The target is the small ribosomal subunit protein bS20 from an Omnitrophica bacterium, possibly just one domain of it. All structures and outcomes here are computed predictions, untested by experiment.

Target sequence: MGGNPCGTIYWLTRITLFVIFVHKFFELRSHLKGVTPVPQRRTAIKDLRRNRKRHLHNLDIKTDLRKTIKKFLALVSDKSAVEAQSALKLIYKKLDKAAKRHILHDNTASRRKARFSKLVKSITP

Starting binder: DPLMRRLLRRLQRMARAGLADESMMIILEILLELFEFEMEDEDDEEEEGEEGEEEEDEDIRRIMRMMRRMLRDLIRELRRFIRERRRRRARS

The binder has 92 residues and three helices. Its first helix lies against target Ile15, Val19 and Val22. The second covers target Leu73 and pairs acidic side chains with Arg29, Arg66, Arg112 and Arg115. The third follows the target's aromatic Trp11, Phe18, Phe21 and Phe25. Each step substitutes binder residues in the reference, the best design so far, which is initially this one.

## Step 1: positions 8, 11 and 42

With leucine 8 to phenylalanine, leucine 11 to arginine and glutamate 42 to tryptophan, predicted affinity falls. The leucines rested on target Val19, Val22 and Ile15, and the glutamate paired with target Arg29. The variant cannot be placed reliably, so crowding or charge on that greasy patch is only a possible cause.

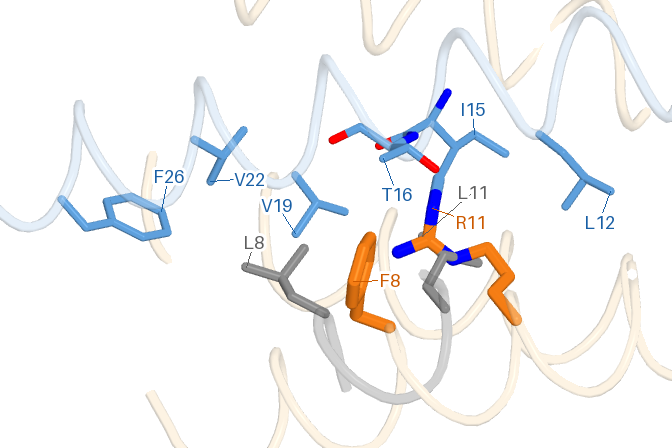
Leucine 8 to phenylalanine and leucine 11 to arginine near target Ile15, Val19 and Val22, with old side chains gray, new ones orange and target residues blue. Dashes in these pictures mark polar contacts in a single prediction; the text follows the consensus of the predictions, so the two can differ.

## Step 2: positions 1 and 11

Aspartate 1 to methionine and leucine 11 to alanine leave predicted affinity about level. Binder Met1 reaches target Phe26, while the short alanine gives up target Ie15 and Val19, and the binder shifts. Gain and loss may cancel; the reference stays.

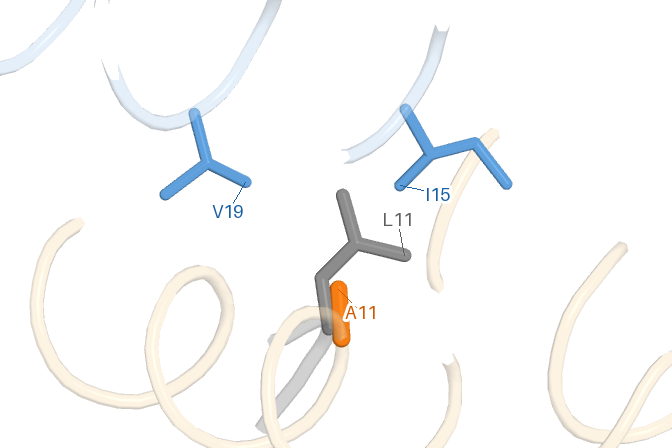
Leucine 11 to alanine, with target Ile15 and Val19.

## Step 3: positions 26 and 42

Isoleucine 26 to valine with glutamate 42 to aspartate roughly ties by the score. The valine keeps target Ile123 but loses Ser122, and the aspartate no longer pairs with target Arg29. Neither lost contact seems essential, and neither substitution is kept.

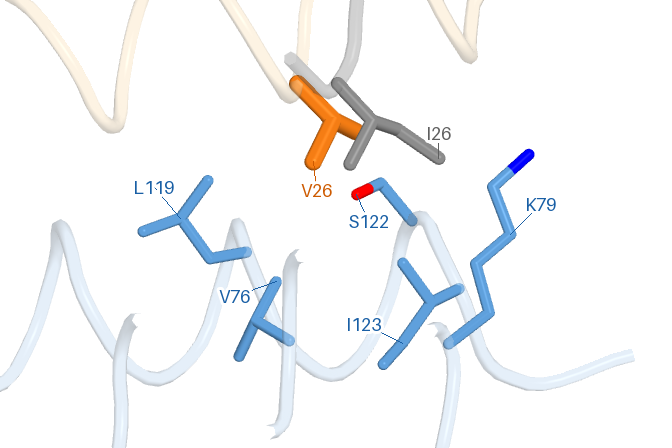
Isoleucine 26 to valine, with target Leu119, Ser122 and Ile123.

## Step 4: positions 61 and 71

The variant with arginine 61 to leucine and leucine 71 to glutamate is inferior by the score. Position 61 makes no lasting contact either way. Binder Leu71 lay on target Phe18, whereas the glutamate sits against Phe25 in a shifted arrangement. A carboxylate probably suits this aromatic surface poorly.

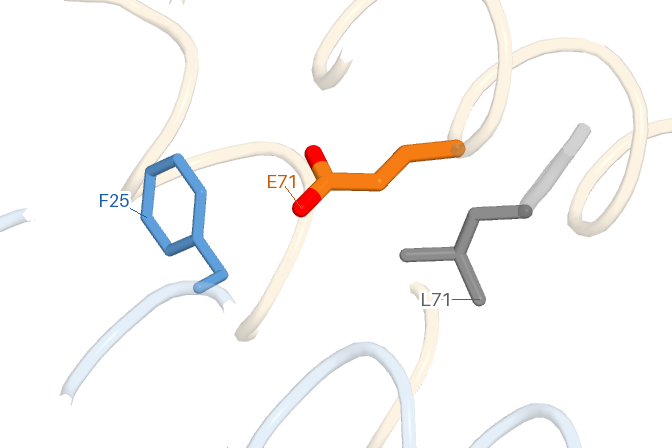
Leucine 71 to glutamate beside target Phe25, with the old binder overlaid on the new pose.

## Step 5: positions 15 and 54

After alanine 15 to glutamate and glutamate 54 to aspartate, predicted affinity hardly moves. Binder Glu15 keeps target Leu12 but loses Ile15, and loop position 54 stays out of the interface. Binder Met4 trades target Phe26 for Val19, Val22 and His23, perhaps compensating. The reference holds.

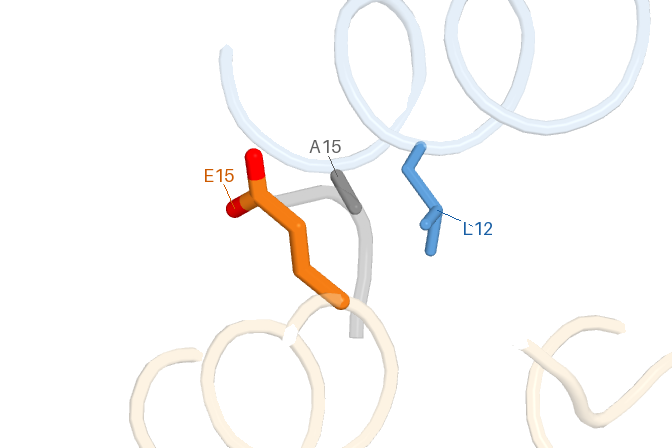
Alanine 15 to glutamate beside target Leu12, with the old binder overlaid on the new pose.

## Step 6: positions 63 and 79

Isoleucine 63 to glutamine plus arginine 79 to histidine is comparable by the score and is not kept. The glutamine still leans on target Phe25. The histidine removes a positive charge near target Lys118, without evident net benefit.

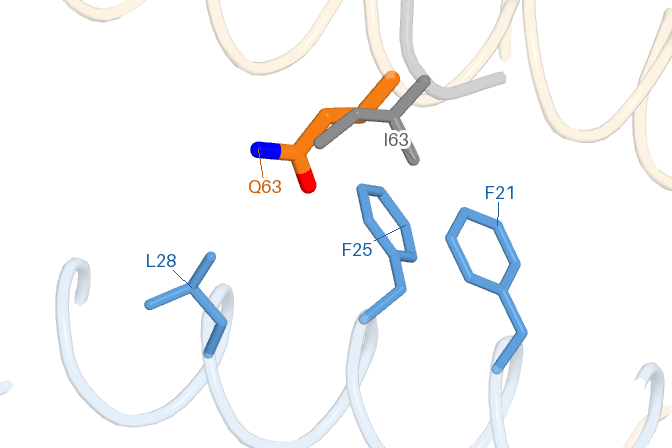
Isoleucine 63 to glutamine, with target Phe21, Phe25 and Leu28.

## Step 7: positions 31, 47 and 78

Leucine 31 to valine, glutamate 47 to serine and leucine 78 to isoleucine leave predicted affinity essentially unchanged. Position 31 only grazed target Phe18, position 47 has no stable partner, and binder Ile78 preserves hydrophobic contact with target Trp11. The reference remains.

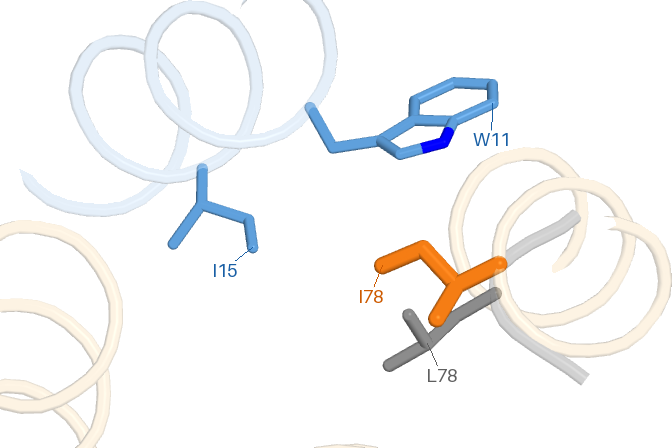
Leucine 78 to isoleucine, with target Trp11 and Ile15.

## Step 8: positions 35, 40 and 67

On changing phenylalanine 35 to aspartate, glutamate 40 to aspartate and methionine 67 to aspartate, predicted affinity falls sharply. Binder Phe35 and Met67 together covered target Phe18, Phe21, Val22 and Phe25, while Glu40 paired with target Arg112. No dependable arrangement emerges, plausibly because burying two charges on that hydrophobic face is costly.

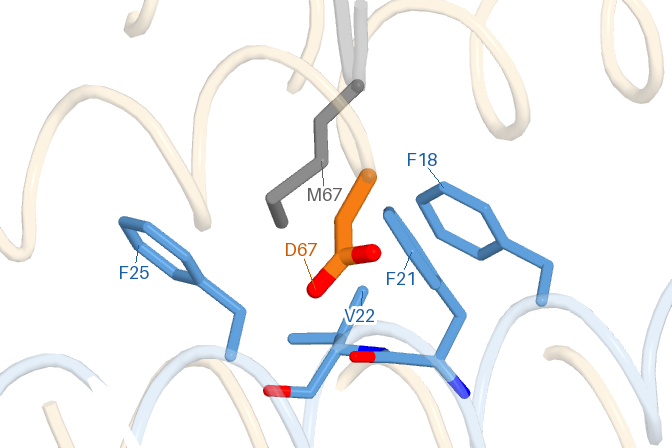
Methionine 67 to aspartate near target Phe18, Phe21, Val22 and Phe25, with the variant overlaid on the earlier pose.

## Step 9: positions 26, 34 and 79

The combination of isoleucine 26 to alanine, leucine 34 to lysine and arginine 79 to lysine is far inferior by the score. Binder Ile26 met target Ser122 and Ile123, and binder Leu34 met target Leu73. The complex is now too uncertain to read. Removing both hydrophobic side chains seems a likelier cause than the swap at 79, which preserves charge.

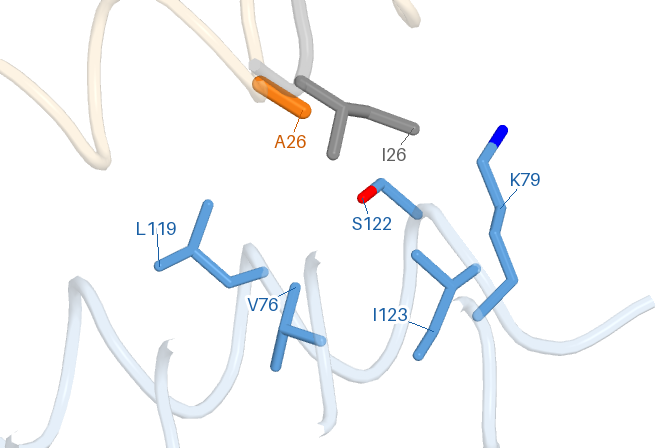
Isoleucine 26 to alanine, with target Leu119, Ser122 and Ile123.

## Step 10: positions 19 and 28

Predicted affinity holds steady with leucine 19 to tyrosine and leucine 28 to phenylalanine. The tyrosine merely brushes target Leu12 and the phenylalanine rests on target Ile15, much as the leucines did. The rings find no new partners and are not retained.

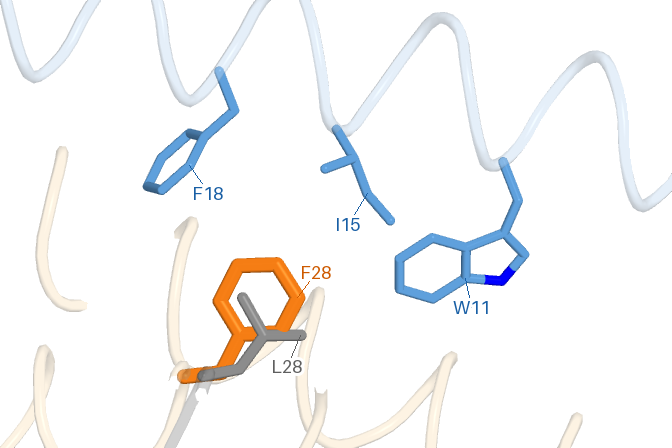
Leucine 28 to phenylalanine, with target Trp11, Ile15 and Phe18.

## Step 11: positions 1, 5 and 37

With aspartate 1 to glutamate, arginine 5 to tyrosine and phenylalanine 37 to leucine, predicted affinity rises sharply. Binder Arg5 had no lasting partner, but the tyrosine lies against target His23 and Phe26, rings that suit an aromatic neighbor. Binder Leu37 keeps target Ile69 and Lys70 while releasing Arg66 and Arg112, and Glu1 has no stable contact. Elsewhere, binder Glu45 pairs with target Lys33.

The tyrosine is an attractive explanation, though its share cannot be separated. All three substitutions enter the reference.

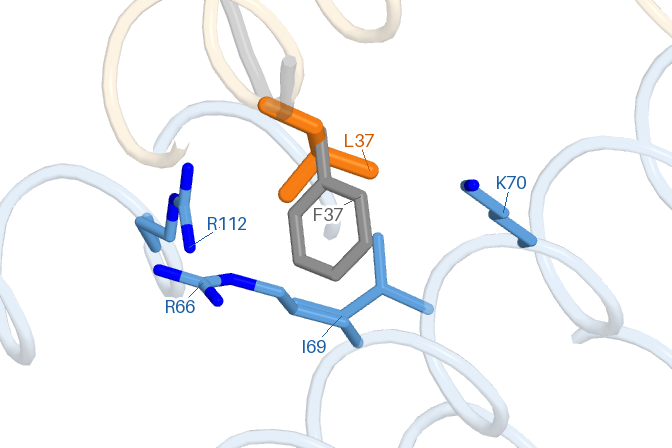
Phenylalanine 37 to leucine, with target Arg66, Ile69, Lys70 and Arg112.

## Step 12: positions 15 and 42

Alanine 15 to methionine together with glutamate 42 to leucine is superior by the score. The alanine touched target Leu12 and Ile15; the longer, flexible methionine spans Ile15, Thr16 and Val19. Binder Leu42 gives up salt bridges to target Arg29 and Lys33, and binder Tyr5 gains a hydrogen bond to the backbone of target Phe26. Better hydrophobic coverage may outweigh the lost charge pairs. Both substitutions carry forward.

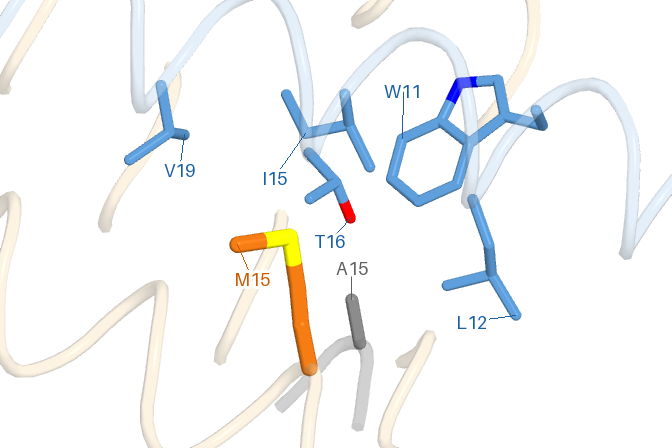
Alanine 15 to methionine, with target Leu12, Ile15, Thr16 and Val19.

## Step 13: positions 8 and 38

Predicted affinity falls after leucine 8 to serine and glutamate 38 to aspartate. Binder Leu8 covered target Val19, Val22 and His23; the serine hydrogen-bonds to His23 but loses Val19. Position 38 leaves target Phe26 and Arg29 to pair with Lys70. The new polar contacts apparently fail to replace what is lost, and the reference stands.

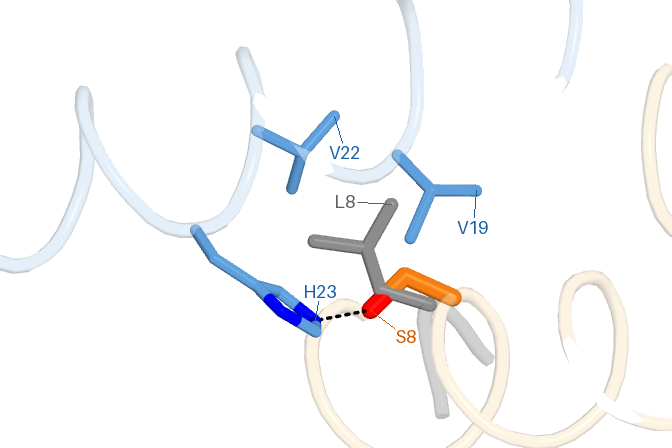
Leucine 8 to serine, with target Val19, Val22 and His23.

## Step 14: positions 8, 26 and 33

Leucine 8 to isoleucine, isoleucine 26 to valine and glutamate 33 to tyrosine give a design far inferior by the score. Binder Ile8 loses target Val19, and Val26 only skims the target. Binder Tyr33 adds target Leu119 but reduces the salt bridge with Arg115 to a hydrogen bond. The valine was tolerated in step 3, on an earlier reference, so suspicion leans toward positions 8 and 33.

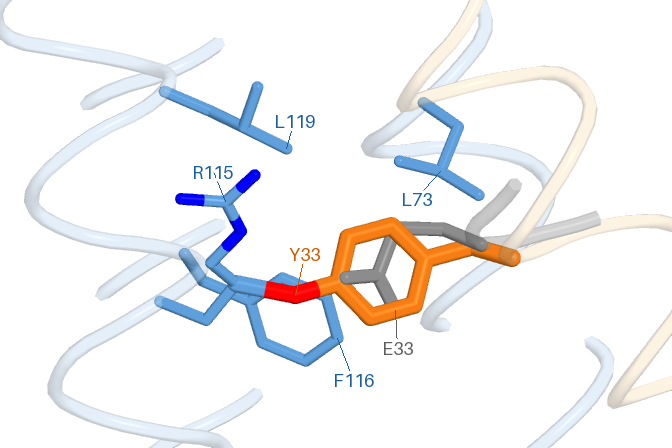
Glutamate 33 to tyrosine, with target Leu73, Arg115, Phe116 and Leu119.

## Step 15: positions 8, 31 and 78

Following leucine 8 to glutamine, leucine 31 to arginine and leucine 78 to methionine, predicted affinity falls steeply. Binder Gln8 keeps target Val19 and hydrogen-bonds to His23 but loses Val22. Binder Arg31 finds no partner, while Met78 adds target Ile15 to Trp11. The binder shifts, and its Tyr5 leaves target Phe26. Polar side chains near the hydrophobic face may be responsible.

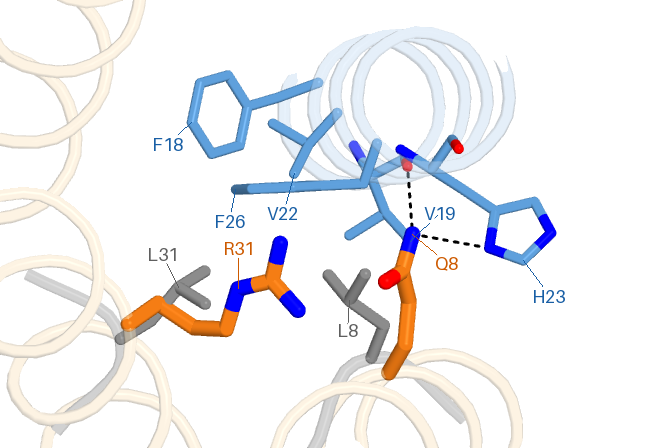
Leucine 8 to glutamine and leucine 31 to arginine, with target Phe18, Val19, Val22, His23 and Phe26.

## Step 16: positions 5 and 67

Tyrosine 5 to arginine with methionine 67 to tyrosine is inferior by the score. The arginine loses target Phe26 and only grazes His23 and Glu27. In a shifted arrangement, binder Tyr67 keeps target Phe25 and Phe26 and meets Arg29, but abandons Phe18, Phe21 and Val22. A rigid ring may fit there less well than methionine, though either substitution could explain the decline.

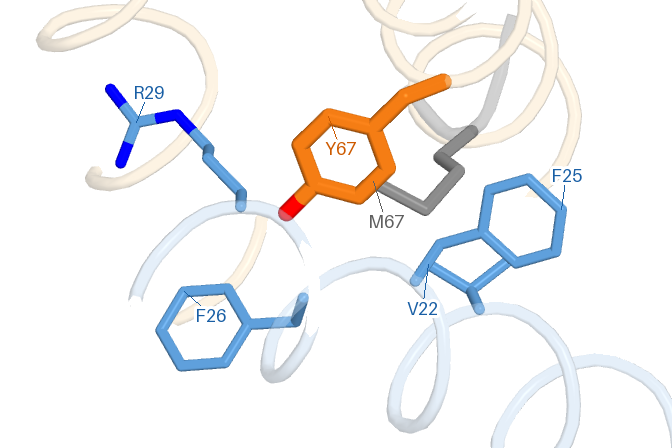
Methionine 67 to tyrosine near target Val22, Phe25, Phe26 and Arg29, with the old binder overlaid on the new pose.

## The resulting design

The best design is the reference from step 12, carrying Glu1, Tyr5, Met15, Leu37 and Leu42. It is far superior to the start by the score, and its interface is confidently predicted.

Final binder: EPLMYRLLRRLQRMMRAGLADESMMIILEILLELFELEMEDLDDEEEEGEEGEEEEDEDIRRIMRMMRRMLRDLIRELRRFIRERRRRRARS

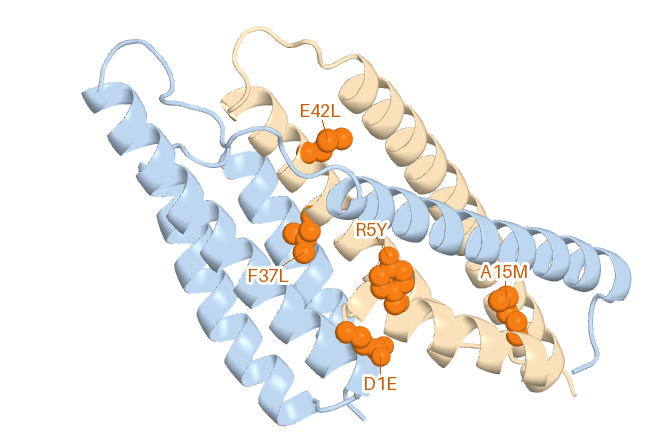
The final complex, with the target pale blue, the binder pale orange and side chains that differ from the start as orange spheres.

## What this target wants

The predictions favor hydrophobic coverage of the target helix running from Trp11 to Phe26. In the binder, that means an aromatic residue at 5 against target His23 and Phe26, leucine at 8 over Val19 and Val22, and methionine at 15 along Ile15, Thr16 and Val19. Binder Phe35, Met67 and Leu71 cover the target's phenylalanines.

On the binder's second helix, the predictions favor hydrophobic residues at 26, 30, 34 and 37, facing target Ile123, Leu73 and Ile69. Acids at binder positions 33, 38, 40, 41, 44 and 45 complement the target's arginines and lysines, whereas the acid at 42 appears dispensable.

Most positional preferences are inferences from grouped substitutions. With that caution, the predictions argue against replacing binder Leu8, trading away the salt bridge from binder Glu33 to target Arg115, or putting charges at binder positions 34, 35, 67 and 71.